Student: The target is a GIY-YIG domain-containing protein from Gammaproteobacteria: MSKFEELSSLLEAYGQETEHARKAFPVNSIECLDSVPDSQGVYWIETTMPISKVREAISELNGKEKKLRVKPPIGTSLITQVEAEPIVIYSGTENNLNSRLKQHLFNLGSKKTAKLGCIISQPPFDSYEWFVSYAEIDSYELRYAVEAWWRLNMGWPQFCLR

The starting minibinder is: MSEAKKTRKERIVERLEAILREAGPDARIVLPLLGDNVLVAYLEDGELHFRKMKKEEAEPGKEVRLVSDDLRDFFRAVALKGRTFEEVEQ

Co-folded model of the target and the binder:
Amino acid sequence: MSKFEELSSLLEAYGQETEHARKAFPVNSIECLDSVPDSQGVYWIETTMPISKVREAISELNGKEKKLRVKPPIGTSLITQVEAEPIVIYSGTENNLNSRLKQHLFNLGSKKTAKLGCIISQPPFDSYEWFVSYAEIDSYELRYAVEAWWRLNMGWPQFCLR
Amino acid sequence: MSEAKKTRKERIVERLEAILREAGPDARIVLPLLGDNVLVAYLEDGELHFRKMKKEEAEPGKEVRLVSDDLRDFFRAVALKGRTFEEVEQ
């Protein structure tokens, strides 16, 4: 087995362990995120809200058209709407999981921050279900690898432009 | 055999070897895994080795913490199995 294949197998196993341990929990207020640690890792945002409605609501709230990825990157699959089921609309990696999820879901942080910019406790977002999951990964390099592994194997979220 | 035809996978491995070689002969990259395990990467006799071990079994030695965009990009590329991204811009 080549050294590349050996390392790839280790990262594959790590990515699968991360996905198998991934547990989504519902979020309807900022206090629901109090249990999320200030540590680095990877995270996922899921919702039952239709993608087009999320896009419109974000754009109206932030005064700027929000772009969606039209095609997945080569070798990956785009996550598309499944009726009445929550789907992952955004996945990421960050130094501080707690603050990053608050930026996405409660529109905190500066306008320059690359965030979803939802306020999920307010209309129209609050008519739908929202879920968060995360994994603490104490490695700058490995958390980017797990993010990429997930998007390759589980699907590319539509709000992830790169 | 032509050197000009190295695969992307081979170039990725060579990049990791170059990082470790530049850091010195005692360099160790220690990366936490889920649970109590770590991944240790190092050169021995110029050859790259990977070892998975329990955190408490990892000896404190000449550990070199390599926090770099190059190493991040290398691990990301391995996770993508050497595939490239093309940005979709309109």
């Amino acid at each position: 087995m080549s050294k590349f294949e050996e390392l790839s197998s280790l990262l594959e196993a790590y990515g699968q362990e991360t996905e198998h341990a991934r547990k989504a929990f519902p979020v309807n207020s900022i206090e629901c995120l109090d249990s999320v640690p200030d540590s680095q890792g990877v995270y996922w945002i899921e919702t039952t809200m239709p993608i087009s409605k999320v896009r419109e609501a974000i754009s109206e709230l932030n005064g700027k058209e929000k772009k969606l990825r039209v095609k997945p990157p080569i070798g990956t699959s785009l996550i598309t709407q499944v009726e009445a089921e929550p789907i992952v609309i955004y996945s990421g990696t960050e130094n501080n999981l707690n603050s990053r999820l608050k930026q996405h879901l409660f529109n905190l942080g500066s306008k320059k921050t690359a965030k979803l910019g939802c306020i999920i406790s307010q209309p129209p977002f609050d008519s739908y279900e929202w879920f968060v999951s995360y994994a603490e990964i104490d490695s700058y390099e490995l958390r980017y690898a797990v993010e990429a592994w997930w998007r390759l194997n589980m699907g590319w979220p539509q709000f992830c432009l790169r | 055999m032509s050197e000009a035809k190295k695969t992307r996978k081979e170039r990725i491995v060579e990049r990791l070897e170059a990082i470790l070689r530049e850091a010195g002969p005692d360099a160790r990259i220690v990366l936490p895994l889920l649970g109590d395990n770590v991944l240790v990467a190092y050169l021995e006799d110029g050859e790259l080795h990977f070892r998975k071990m329990k955190k408490e079994e990892a000896e404190p030695g000449k550990e070199v913490r390599l926090v770099s965009d190059d190493l991040r990009d290398f691990f990301r590329a391995v996770a993508l199995k050497g595939r490239t991204f093309e940005e979709v811009e309109q």

All structures and binding changes here are computational predictions, not observations.

What happens to binding with F50D+F74P? Binder Phe50 and Phe74 both rest against target Leu7.

Tutor: Predicted binding gets much weaker, with no reliable pose. Aspartate probably suits a leucine neighbor poorly, and proline may disrupt the binder's second helix.

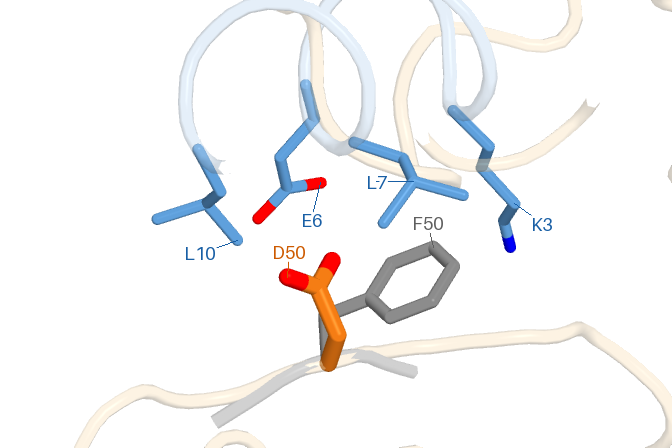
F50D overlaid on the parent pose, with the old side chain gray, the new one orange, and target Lys3, Glu6, Leu7 and Leu10 blue. Dashes in these pictures mark polar contacts in a single prediction; the text counts only contacts that most of the models share.

Student: Suppose we introduce F74Y+L80E, where binder Phe74 touches target Leu7 and the binder's loop residue Leu80 touches target Ala148.

Tutor: Binding would probably weaken greatly. The pose is uncertain, but both mutations add polar groups at nonpolar contacts, where shedding water may be costly.

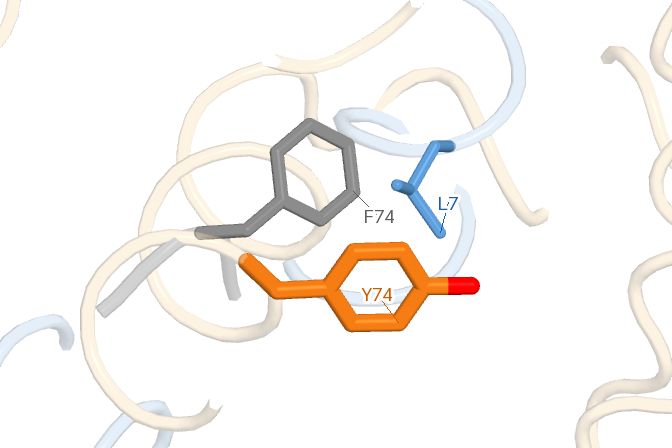
F74Y overlaid on the parent pose, beside target Leu7.

Student: Is L39M+R72L good or bad news? Binder Leu39 grazes target Leu7 and Leu10, while binder Arg72 hydrogen-bonds to target Tyr140 and lies against Glu141 and Tyr144.

Tutor: Very bad news for predicted binding, with no dependable pose. Leucine cannot supply arginine's hydrogen bond, though the methionine could also contribute.

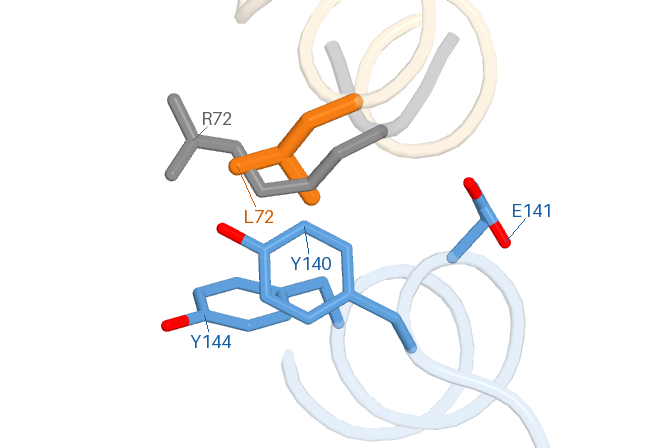
R72L with target Tyr140, Glu141 and Tyr144.

Student: What does L80Q+F85V do to affinity? Binder Leu80 meets target Ala148, and Phe85, in the binder's third helix, meets target Pro73 and Trp156.

Tutor: It lowers predicted affinity sharply. The new contacts are unclear, but a polar glutamine and a small valine may both cover these nonpolar surfaces poorly.

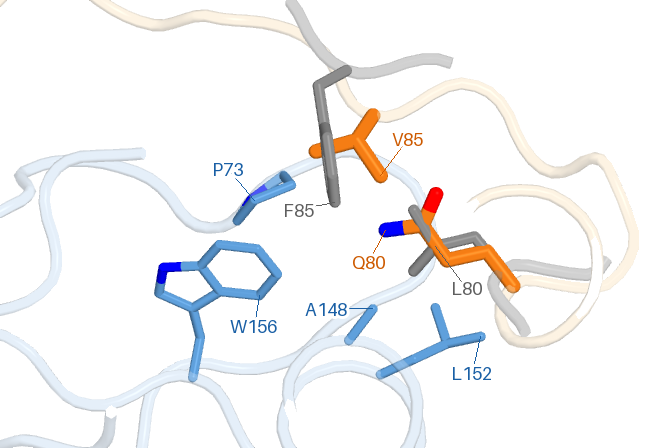
L80Q+F85V with target Pro73, Ala148, Leu152 and Trp156.

Student: What happens if we go with E47D+L71G? Binder Glu47 has no lasting contact, and binder Leu71 leans on target Glu141.

Tutor: Modelled binding gets far weaker, and the pose is unsettled. Glycine removes a contacting side chain and may loosen the second helix, although its effect cannot be separated from the aspartate's.

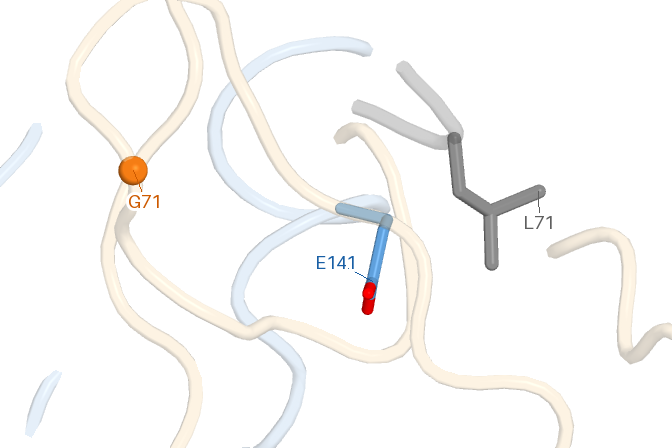
L71G overlaid on the parent pose, beside target Glu141.

Student: Suppose the binder's second helix takes F75I+V78L. Its Phe75 touches target Leu7, Leu11 and Glu141; its Val78 touches target Phe4, Leu7, Ser8 and Leu11.

Tutor: Binding would likely weaken a great deal, and no trustworthy pose emerges. Both replacements are hydrophobic, so shape seems to matter here too.

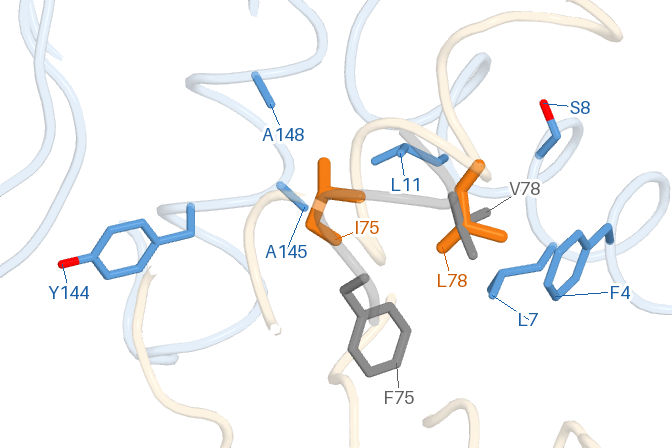
F75I+V78L with target Phe4, Leu7, Ser8, Leu11, Tyr144, Ala145 and Ala148.

Student: Is F50E+R83F good or bad news? Binder Phe50 contacts target Leu7, while binder Arg83 touches target Leu152 and hydrogen-bonds to the backbone of target Gly75.

Tutor: Very bad news, as predicted, with no clear placement. Glutamate may mismatch the leucine, as suspected for aspartate, and a phenylalanine side chain cannot donate that hydrogen bond.

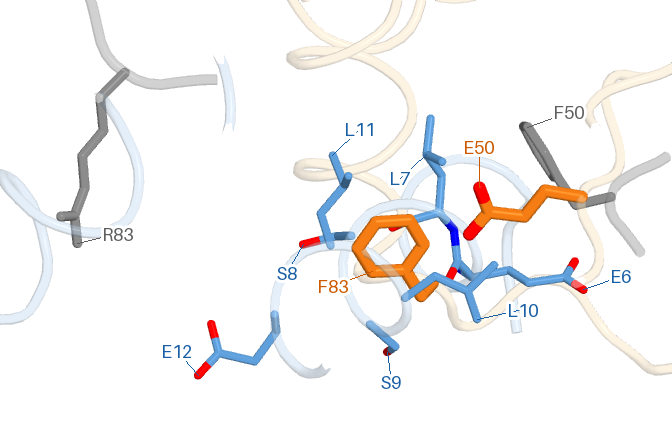
F50E+R83F overlaid on the parent pose, with target Glu6 through Glu12.

Student: What does L31V+E47K do to affinity? Leu31, on the binder's first strand, touches target Leu142; binder Glu47 has no regular partner.

Tutor: It lowers computed affinity, though less drastically. Without a reliable pose, shorter reach at 31 and reversed charge at 47 are both possible causes.

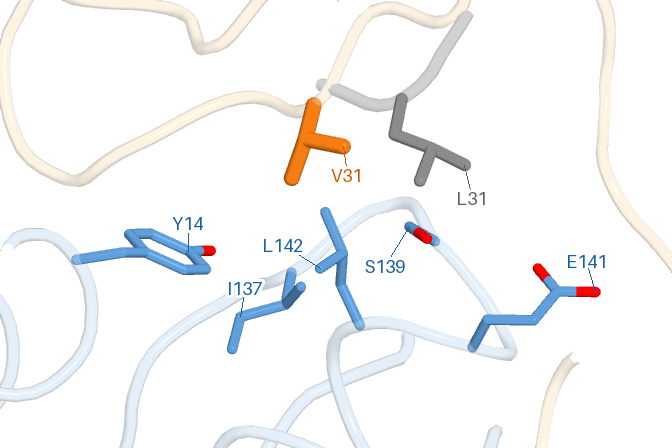
L31V with target Tyr14, Ile137, Ser139, Glu141 and Leu142.

Student: What happens with I12E+F74K? Ile12, in the binder's first helix, sits against target Phe4, and binder Phe74 against target Leu7.

Tutor: Predicted binding gets much weaker. The arrangement is uncertain, but these hydrophobic target residues probably make poor neighbors for charges.

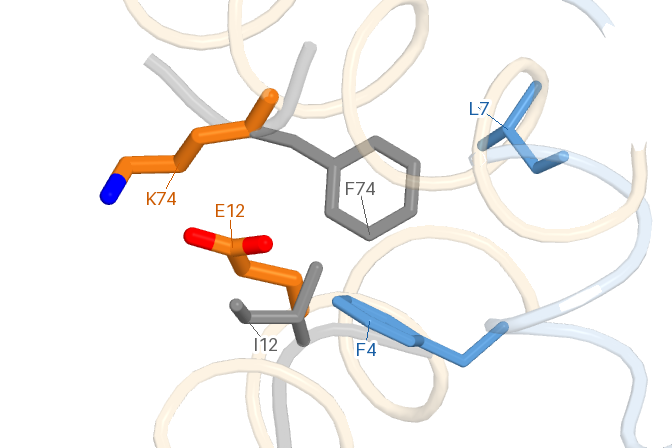
I12E+F74K overlaid on the parent pose, with target Phe4 and Leu7.

Student: Suppose we introduce R72V+K81E. Binder Arg72 has its hydrogen bond to target Tyr140, and binder Lys81, in a loop, touches target Leu152.

Tutor: Binding would probably weaken, with no well-defined pose. Like leucine, valine lacks arginine's reach and hydrogen bonding, but the charge reversal may also matter.

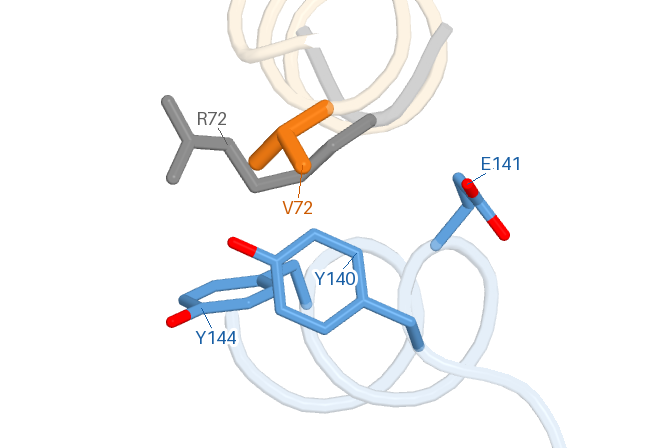
R72V with target Tyr140, Glu141 and Tyr144.

Student: Is K9G+F85Y good or bad news? Binder Lys9 lies against target Phe4, and binder Phe85 against target Pro73 and Trp156.

Tutor: Neither: predicted binding is roughly unchanged, so the starting design remains the parent sequence. Binder Gly9 only brushes target Phe4, binder Tyr85 retains target Trp156, and binder Arg76 loses target Ala148. Lysine's contact seems dispensable, and an aromatic ring may suffice at 85.

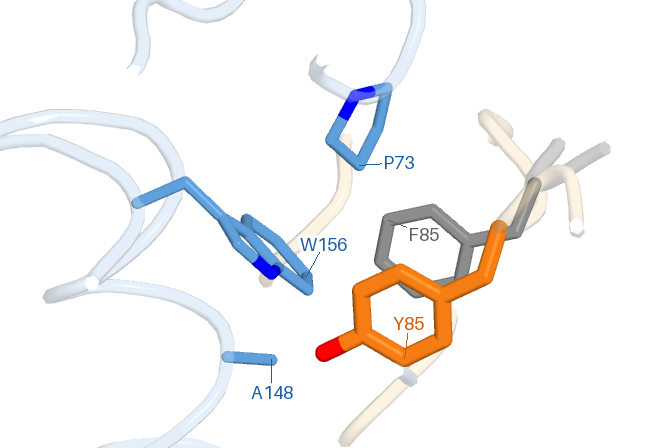
F85Y with target Pro73, Ala148 and Trp156.

Student: What does V13I+V78L do to affinity? Binder Val13 touches target Lys3 and Phe4, and binder Val78 touches target Phe4, Leu7, Ser8 and Leu11.

Tutor: It raises predicted affinity, and this variant becomes the parent sequence. The new side chains keep those partners except Ser8. Elsewhere, binder Phe50 and Ala79 gain target Glu6 and Ala148 respectively, while some contacts lapse, including binder Phe75 with target Leu7.

Slightly larger hydrophobic groups may fill the space around target Phe4 better. Since V78L is shared with F75I+V78L, that earlier loss probably reflects F75I or the combination.

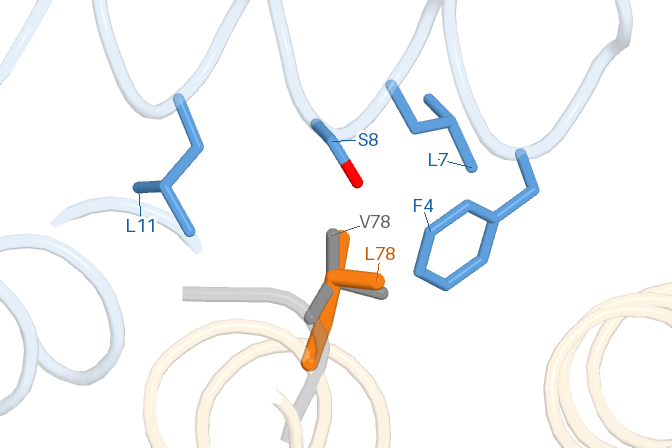
V78L with target Phe4, Leu7, Ser8 and Leu11.

Student: What happens if we go with K9R+L31R? Binder Lys9 touches target Phe4, and binder Leu31 now rests on target Glu141.

Tutor: Modelled binding improves, and both mutations join the parent sequence. Binder Arg31 adds a salt bridge to target Glu141, while binder Arg9 merely skims target Met1 and Phe4. The pose shifts: binder Pro32 gains a backbone hydrogen bond to target Ser139, binder Leu34 reaches target Ile137 and Leu142, and binder Ile12 leaves target Phe4. Charge pairing is a plausible cause, though neither mutation is tested alone.

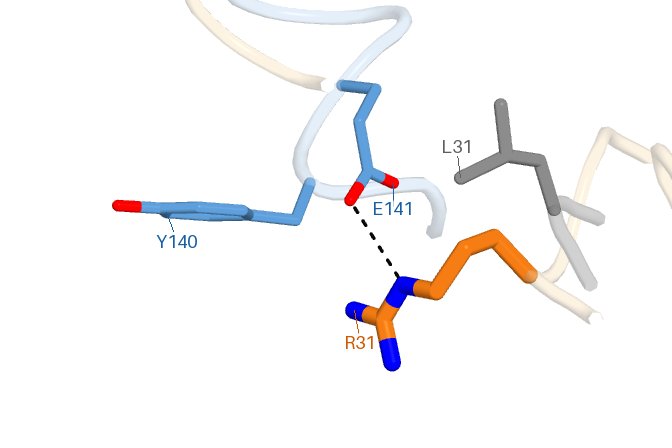
L31R with target Tyr140 and Glu141, the previous binder overlaid on the new pose.

Student: Suppose R9K+R31N follows, replacing the binder arginines that skim target Phe4 and pair with target Glu141.

Tutor: Binding would likely weaken greatly, so both arginines stay. Binder Lys9 makes no stable contact. Binder Asn31 hydrogen-bonds to target Ser139 and touches Leu142, but the salt bridge disappears, as do the recent gains at binder Pro32 and Leu34. This suggests a short, neutral side chain cannot replace arginine at 31.

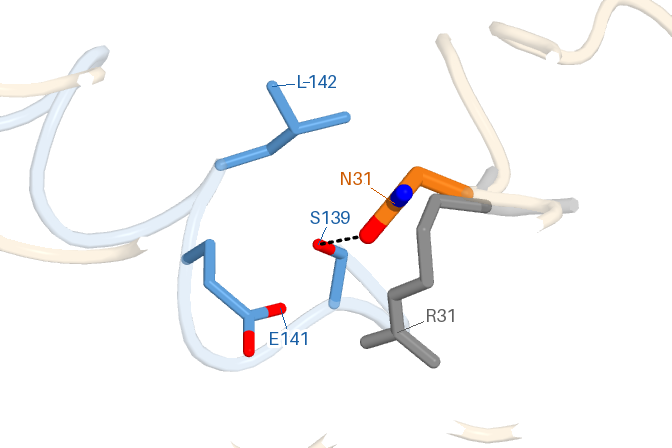
R31N with target Ser139, Glu141 and Leu142, the parent binder overlaid on the new pose.

Student: Is I13M+R83M good or bad news? Binder Ile13 touches target Phe4, and binder Arg83 touches target Leu152.

Tutor: Very bad news for expected binding, with no reliable contacts to explain it. Flexible methionine may fit less snugly than isoleucine, or arginine's polar end may be missed.

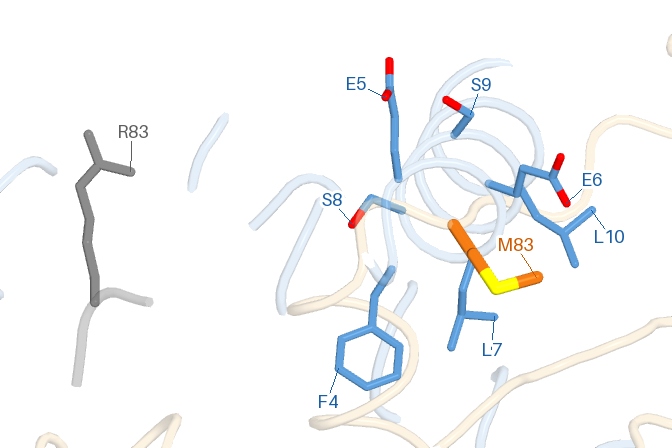
R83M overlaid on the parent pose, with target Phe4 through Leu10.

Student: What does A4E+G82E do to affinity? Neither Ala4, in a binder loop, nor Gly82, in its third helix, consistently touches the target.

Tutor: It raises predicted affinity, and both mutations are kept. Neither glutamate makes a lasting contact, so the effect appears indirect. Binder Glu87 now touches target Pro73 and Ile74 and hydrogen-bonds to the latter's backbone. Replacing glycine may steady the third helix, but A4E could contribute too.

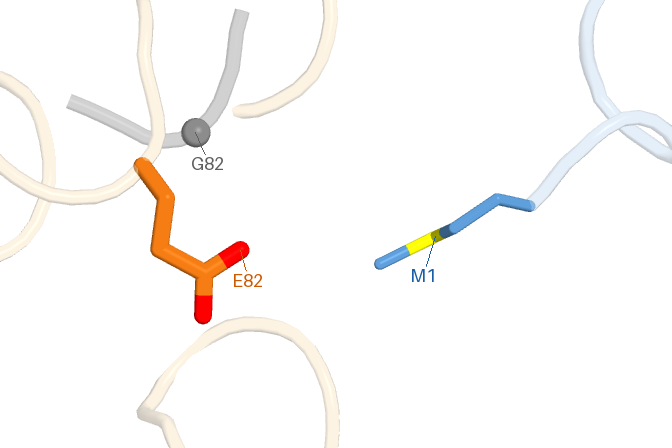
G82E with target Met1.

Student: Which design is best overall?

Tutor: This last variant, carrying A4E+K9R+V13I+L31R+V78L+G82E, has a confidently modelled interface and is predicted to bind far better than the start: MSEEKKTRRERIIERLEAILREAGPDARIVRPLLGDNVLVAYLEDGELHFRKMKKEEAEPGKEVRLVSDDLRDFFRALALKERTFEEVEQ

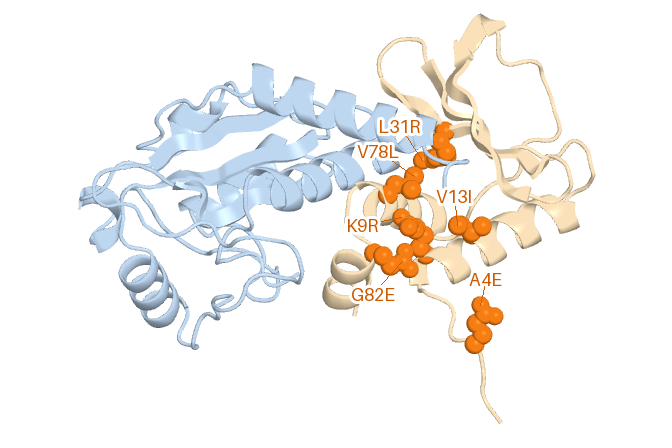
The final complex, with the target pale blue, the binder pale orange and side chains differing from the start as orange spheres.

Student: So what does this target want from a binder?

Tutor: The predictions favor well-fitted hydrophobic side chains over target Phe4, Leu7 and Leu11: Ile13, Phe50, Phe74, Phe75 and Leu78 on the binder. Around target Tyr140 and Glu141, they favor long, positive side chains, with binder Arg72 supplying a hydrogen bond and Arg31 a salt bridge. They also favor nonpolar binder Leu80 against target Ala148, and a third helix that reaches target Pro73 and Ile74, perhaps helped by binder Glu82, Arg83 and an aromatic residue at 85.

They disfavor charged or polar groups at the hydrophobic contacts, proline or glycine in the second helix, and replacing binder Arg31, Arg72 or Arg83. Because every variant changes two residues, each single-position preference remains an inference.